# Editing a minibinder against an alphaproteobacterial transcriptional regulator

A tryptophan stood out on the target, a transcriptional regulatory protein from Alphaproteobacteria, in a largely helical site that mixed hydrophobic and charged side chains. A 67-residue minibinder was modelled against this surface. The structures and binding effects described here may be plausible, but all were computed and none was measured.

Target sequence: MARESKSRWKSGPPRTRDQLQTYIPYLFNRLANRWNLDQNRDLSEHGVNNVVFRTLSVLFIYKTLTVNEIAVLAVTEQSTASRMVESMVTSGLVKREIAEEDQRRRVVGLTPDGEALLRKIWPVMANNYDKLIEGIAPDDIEVCARVLAKMVENIRQNQI

Starting binder: SEISDEDWDYLGELFRQAVAAAEAGDEDRALEIIKEARDYVPKSKNPKAARQFYYFGMYVYGMIMSQ

Here is the predicted structure of the unmutated complex.
Amino acid sequence: MARESKSRWKSGPPRTRDQLQTYIPYLFNRLANRWNLDQNRDLSEHGVNNVVFRTLSVLFIYKTLTVNEIAVLAVTEQSTASRMVESMVTSGLVKREIAEEDQRRRVVGLTPDGEALLRKIWPVMANNYDKLIEGIAPDDIEVCARVLAKMVENIRQNQI
Amino acid sequence: SEISDEDWDYLGELFRQAVAAAEAGDEDRALEIIKEARDYVPKSKNPKAARQFYYFGMYVYGMIMSQ
Repeated sequence: MARESKSRWKSGPPRTRDQLQTYIPYLFNRLANRWNLDQNRDLSEHGVNNVVFRTLSVLFIYKTLTVNEIAVLAVTEQSTASRMVESMVTSGLVKREIAEEDQRRRVVGLTPDGEALLRKIWPVMANNYDKLIEGIAPDDIEVCARVLAKMVENIRQNQI
Repeated sequence: SEISDEDWDYLGELFRQAVAAAEAGDEDRALEIIKEARDYVPKSKNPKAARQFYYFGMYVYGMIMSQ
């Protein structure tokens, strides 16, 4: 069964609803779209969007970053990152600092309020993940994660 | 129901170390640290919250490493 499933795409893309529902590119695009819609809706209840959430998350890991580093890591354009950081400073979520090792290096870090916001909104995001995996055996989740990671590795050089 | 301060600090630090190891080119070490975080989950005083945090940590790790 599985070996025959691998070969069934040689003659072209899926042509039936059943074939489409087992076609990996369809599945991960549908998951990503729905996941992003649900995440943005739930985040908006806390006055944030995905870019702000990603920014809080990378600052939690790195402690301090320049605005350029934030733009790269949170996957947004430089000008958008600059305006967002200005807004987050005004809201008290982040602060601008001069790096101790280089007084020309301007960095951004989380304030206590910024970390508290991340800690408050993180459970909302975690609950969406629980819904995603509801009714799936933990061993199957582990296998799924390994398979997906291999797929990402196979295409990484063409992936952002 | 909420994640404890202890778990927030501990698991957060593990993911910081995993990212640092991966950026240093030591992917095996990064995966060992992530496995340590996963293995800790059932040992937490609040395993549900710890598991949710583990998944959040993996999300952030994946986002950073997808650069």

That tryptophan, Trp122, met the binder's N-terminal loop and third helix, while the binder's first helix ran from target Arg119 across Phe60 to Tyr62. Each design made one edit to the template, meaning the best binder so far, initially the starting sequence.

## Design 1: I64V

Binder Ile64, late in helix 3, rested against target Val58, Ile61 and Tyr62. Shortening it to valine reduced predicted binding. Valine touched target Tyr62 and Leu73 but no longer Val58 or Ile61, suggesting that isoleucine's extra carbon helped fill this hydrophobic patch.

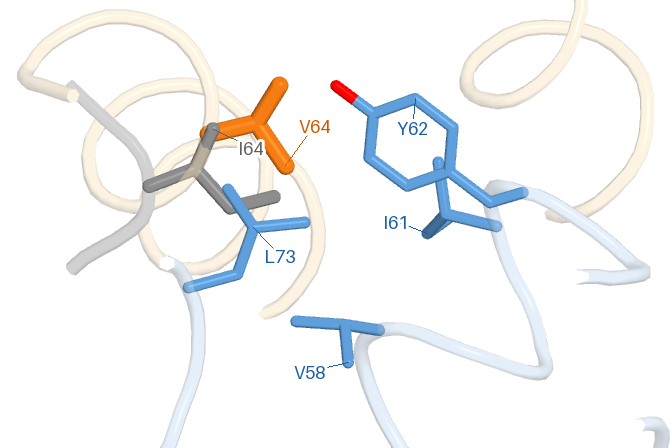
I64V is shown with the old side chain gray, the new one orange, and target Val58, Ile61, Tyr62 and Leu73 blue. Each close-up shows one of several predicted models, with close polar atoms joined by dashes; a bond that most other predictions lack is treated as absent in the text.

## Design 2: R16V

In helix 1, binder Arg16 hydrogen-bonded to the backbone of target Phe60 and lay along Phe60, Ile61 and the similarly charged Lys63. With valine here, predicted binding was unchanged. Only the Ile61 contact survived, so relief of charge repulsion may have offset the losses.

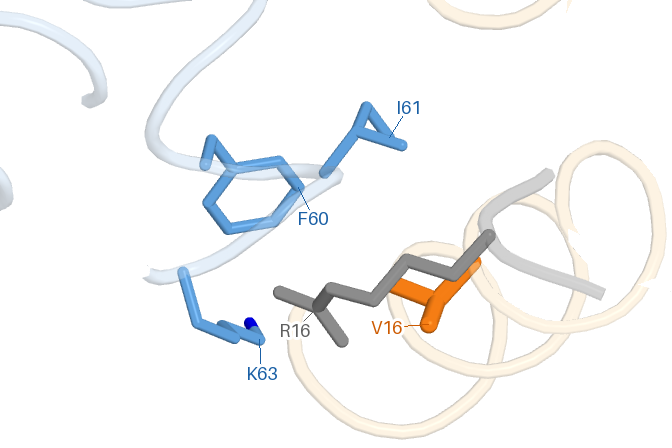
R16V is shown beside target Phe60, Ile61 and Lys63.

## Design 3: Q52W

Tryptophan replaced binder Gln52, a helix 3 residue that touched target Trp122 and Ala126 and hydrogen-bonded to Asn127 and Asp130. Predicted binding stayed level. The ring added contact with target Pro123 and still bonded to Asp130 but lost Asn127, apparently an even trade.

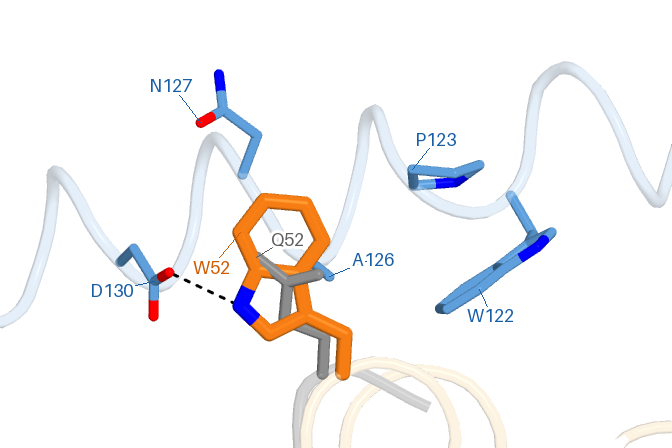
Q52W appears with target Trp122, Pro123, Ala126, Asn127 and Asp130.

## Design 4: R16G

Glycine removed the binder Arg16 side chain from target Phe60, Ile61 and Lys63, and predicted binding was reduced. Gly16 only grazed Ile61, and binder Arg51 lost its salt bridge to target Asp130. Since valine had been tolerated, the likely cost was lost nonpolar contact or glycine's tendency to loosen a helix.

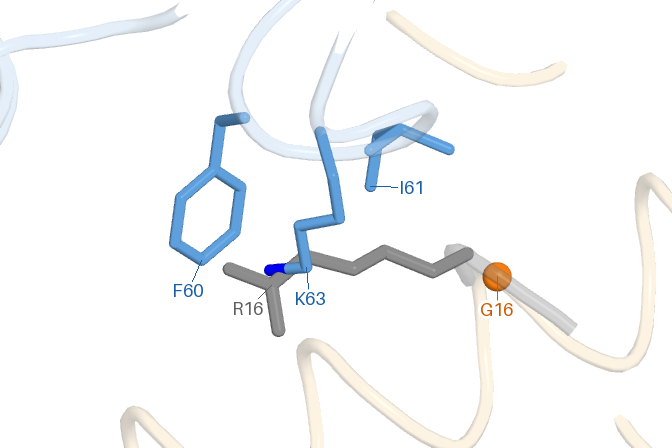
R16G is drawn with target Phe60, Ile61 and Lys63.

## Design 5: S4T

Binder Ser4, in the N-terminal loop, only brushed target Arg119. Threonine left predicted binding unchanged. It made the same glancing contact, its added methyl apparently finding nothing to cover.

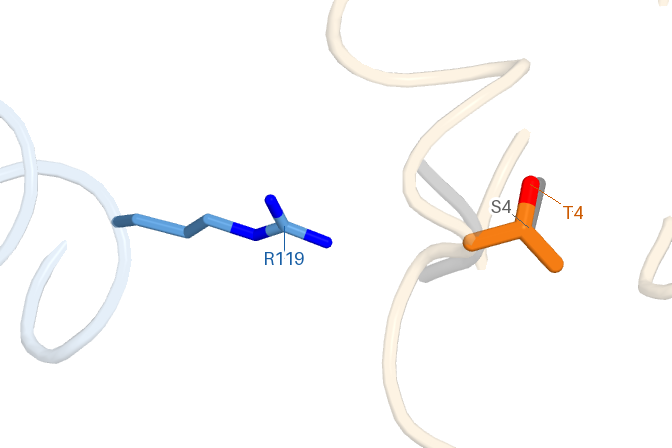
S4T is shown near target Arg119.

## Design 6: G57L

Binder Gly57, in helix 3, had no consistent contact with the target. Leucine there improved predicted binding, and this design became the template. The new side chain reached target Phe60, probably filling a hydrophobic gap and perhaps steadying the helix. The gain came although binder Arg51, Phe56 and Tyr59 lost contact with target Asp130, Leu118 and Phe53, respectively.

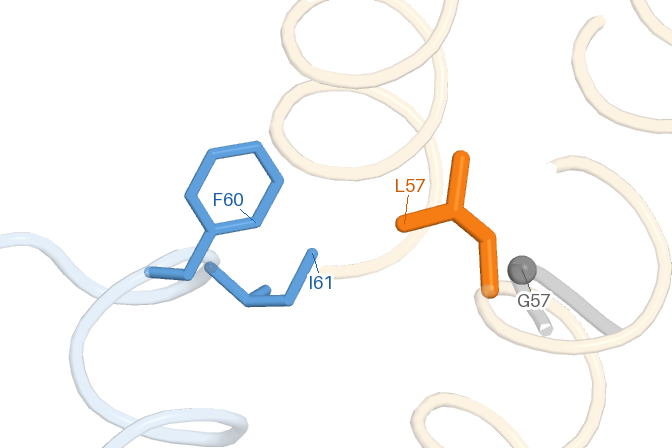
G57L appears beside target Phe60 and Ile61.

## Design 7: E23V

Valine replaced binder Glu23, which leaned from helix 1 onto target Tyr62 and hydrogen-bonded to it. Predicted binding held steady. Valine kept the contact without the bond, which therefore seemed to contribute little.

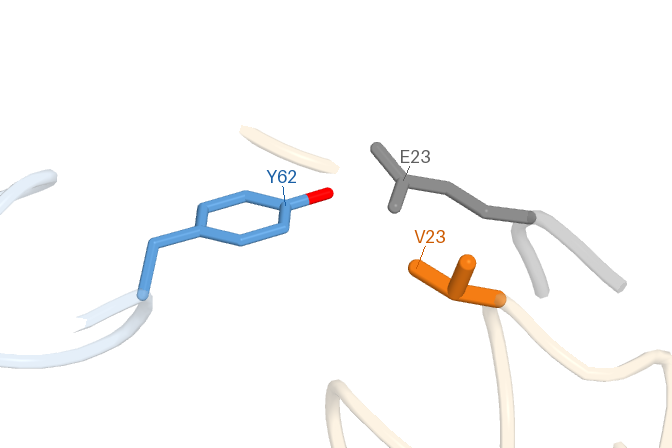
E23V is drawn with target Tyr62.

## Design 8: Y59F

In the template, binder Tyr59 on helix 3 lay against target Met125. Removing its hydroxyl made no appreciable difference to predicted binding. Phenylalanine also met Met125, suggesting that the ring sufficed for this contact.

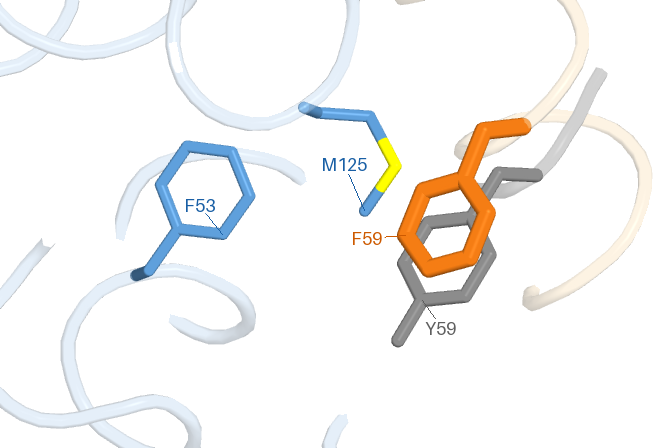
Y59F is shown with target Phe53 and Met125.

## Design 9: Q52R

Binder Gln52 now touched target Trp122 and Ala126 and hydrogen-bonded to Asp130. Predicted binding improved with arginine, and the edit joined G57L in the template. Arg52 kept the packing, hydrogen-bonded to target Asn127 and formed a salt bridge with Asp130. Its aliphatic stem and positive tip plausibly suited a nonpolar surface ending in an acid. Elsewhere, binder Ile3 gained contact with target Arg119 and binder Tyr59 bonded to target Gln39, while binder Trp8 lost contact with target Trp122.

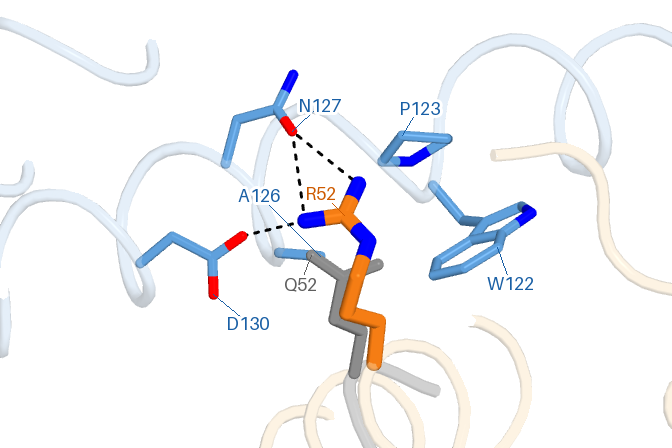
Q52R is drawn among target Trp122, Pro123, Ala126, Asn127 and Asp130.

## Design 10: R52E

Glutamate reversed the charge of binder Arg52, the partner of target Asn127 and Asp130. This reduced predicted binding. Glu52 still touched target Trp122 and Ala126, but the polar links were gone and its negative charge sat near Asp130, probably repelling it.

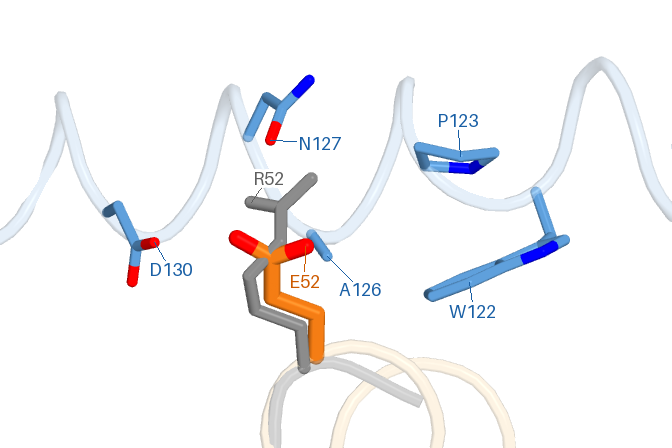
R52E appears with target Trp122, Pro123, Ala126, Asn127 and Asp130.

## Design 11: R52S

Binder Arg52, which stretched from target Trp122 to Asp130, was cut back to serine. Predicted binding was reduced. Ser52 retained only Trp122 and, though polar, was presumably too short to bond to Asn127 or Asp130.

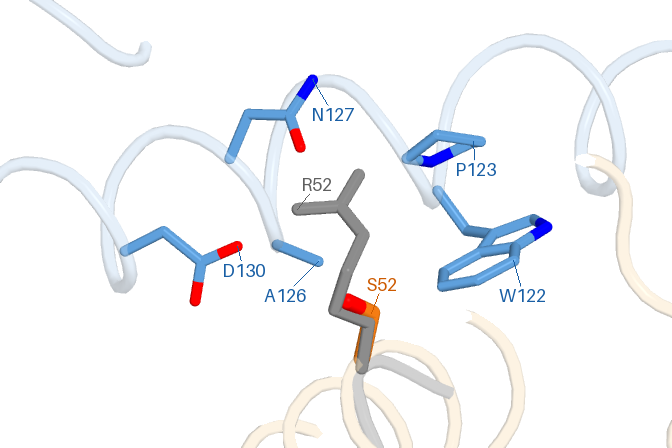
R52S is shown with target Trp122, Pro123, Ala126, Asn127 and Asp130.

## Design 12: S4E

Glutamate took the place of binder Ser4, at the fringe of target Arg119. Predicted binding remained much the same. Despite the opposite charges, no salt bridge appeared, perhaps because this loop position did not aim its side chain at the arginine.

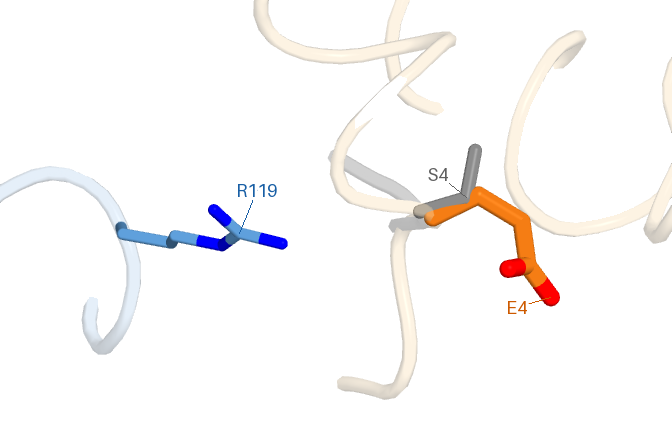
S4E is drawn near target Arg119.

## Design 13: F15W

Binder Phe15, in helix 1, scarcely reached target Ile61. Enlarging it to tryptophan left predicted binding unchanged. The contact stayed marginal, and binder Arg16 stopped resting on target Phe60, so the bigger ring seemed to add no useful surface.

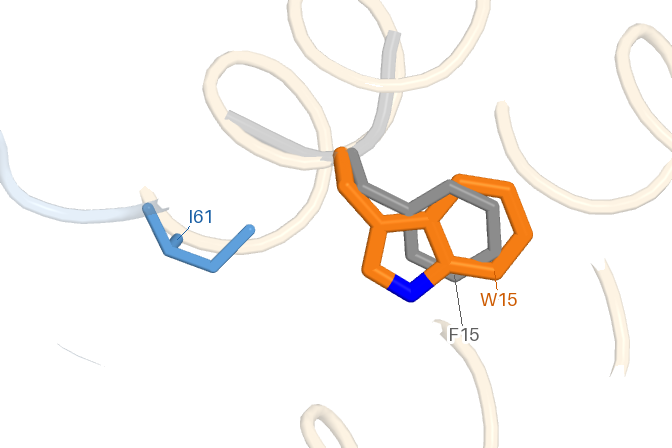
F15W appears beside target Ile61.

## Design 14: R52N

Asparagine replaced binder Arg52, whose tip engaged target Asn127 and Asp130. The edit reduced predicted binding. Asn52 kept contact with target Trp122 and Ala126 but made neither polar link, probably for lack of reach and charge. Binder Ile3 and Tyr59 also lost the contacts gained with Q52R.

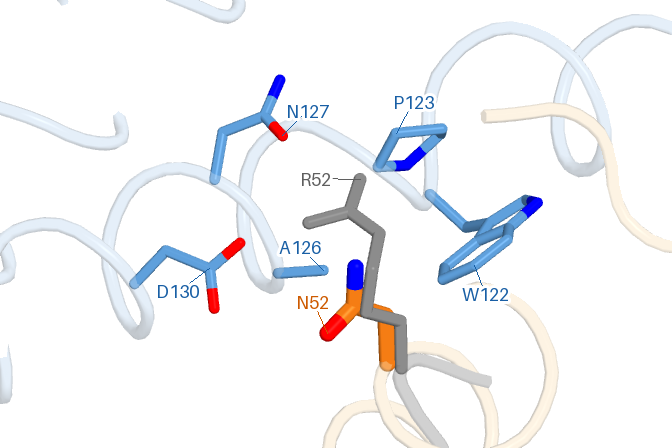
R52N is drawn with target Trp122, Pro123, Ala126, Asn127 and Asp130.

## Design 15: Y55R

Binder Tyr55, a helical turn beyond Arg52, rested on target Tyr129. Changing it to arginine improved predicted binding, and the edit was carried into the template. Arg55 preserved the Tyr129 contact and joined Arg52 in pairing with target Asp130, the likeliest source of the gain. Binder Ser1 also picked up a hydrogen bond to target Arg119.

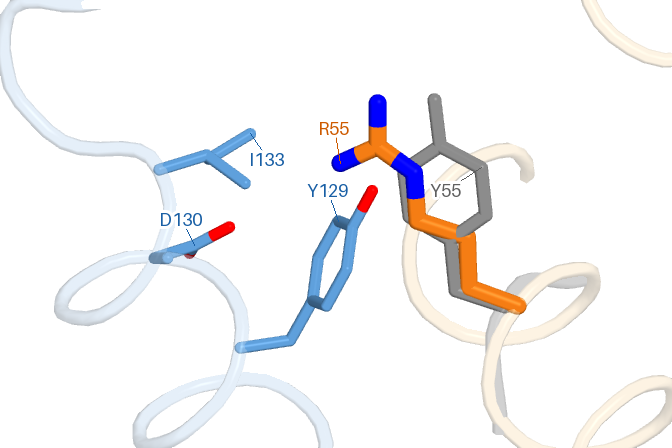
Y55R is shown with target Tyr129, Asp130 and Ile133.

## Design 16: D5A

Binder Asp5, at the start of helix 1, formed a salt bridge with target Arg119. With alanine, predicted binding was unchanged. Ala5 hardly met Arg119, which also lost its packing with binder Ile3 and its backbone hydrogen bond with binder Ser4. Competition from water may have made the bridge worth little.

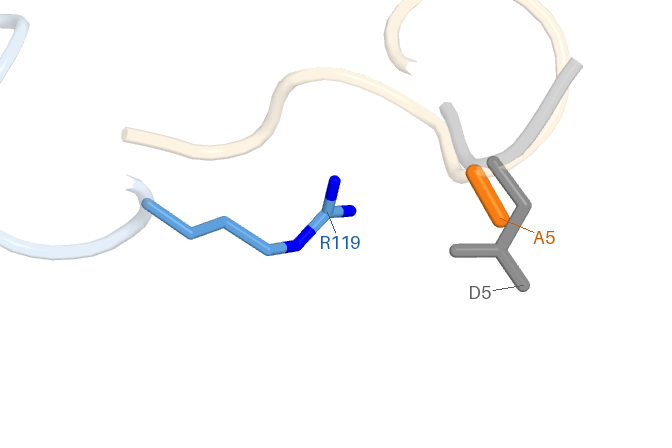
D5A appears near target Arg119.

## Design 17: R52M

Methionine replaced binder Arg52, which lay over target Trp122 and Ala126 and bonded to Asn127 and Asp130. Predicted binding was reduced. Met52 reproduced the packing alone, arguing that a long side chain was insufficient without the charged tip. Some of the binder's N-terminal contacts also disappeared. As in every replacement of Arg52, binder Trp8 regained target Trp122 without making up the loss.

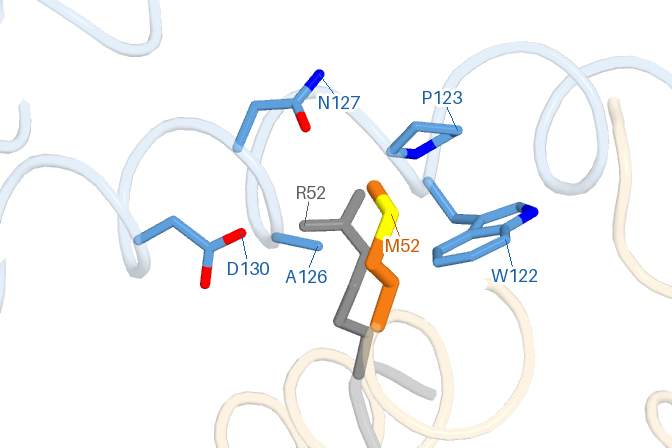
R52M is shown among target Trp122, Pro123, Ala126, Asn127 and Asp130.

## Design 18: D5S

Serine replaced binder Asp5, the salt-bridge partner of target Arg119, and predicted binding stayed level. Ser5 only skimmed Arg119, and binder Ser1 and Ser4 lost their hydrogen bonds to it. As with alanine, the bridge appeared dispensable.

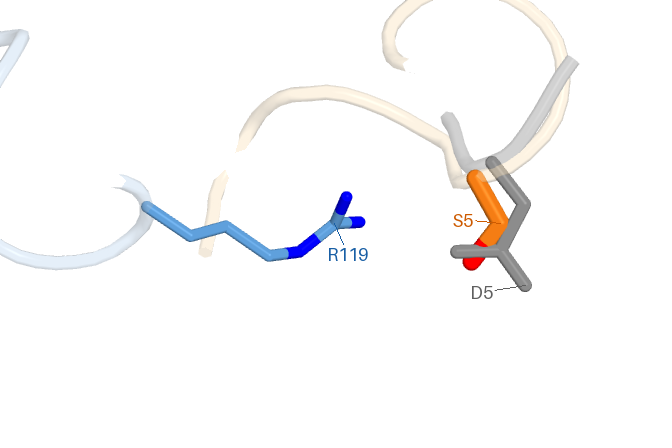
D5S is drawn beside target Arg119.

## The final design: G57L, Q52R and Y55R

Design 15 was the best overall, and its three accumulated edits, all in helix 3, greatly improved predicted binding over the start. Its interface was modelled with confidence.

Final binder: SEISDEDWDYLGELFRQAVAAAEAGDEDRALEIIKEARDYVPKSKNPKAARRFYRFLMYVYGMIMSQ

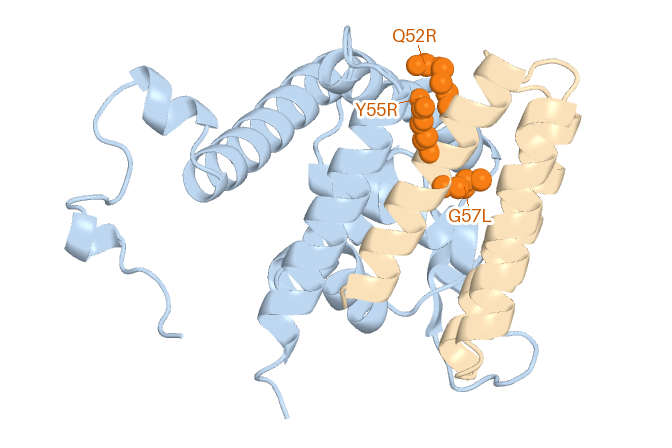
The whole final complex is shown with the target pale blue, the binder pale orange, and the side chains from Q52R, Y55R and G57L as orange spheres.

## What this target wants from a binder

The predictions favored a third helix that brought positive charge to target Asp130. Arginine served at binder positions 52 and 55, pairing with that acid while lying against target Trp122 and Tyr129, respectively. At position 52, glutamine, serine, asparagine, methionine and glutamate all fell short of arginine, and tryptophan only matched glutamine.

Further along, the predictions favored hydrophobic side chains large enough to reach the target: leucine at binder position 57 for target Phe60, and isoleucine at 64 for target Val58, Ile61 and Tyr62. Binder Trp8, Phe53 and Phe56 also lined the interface, but were never varied.

The polar contacts of binder Asp5, Arg16 and Glu23 could each be given up at little predicted cost, and the edits at positions 4, 15 and 59 gained nothing. The changes to avoid were giving up the positive charge at 52, shortening Ile64, and having glycine at helical positions 16 or 57.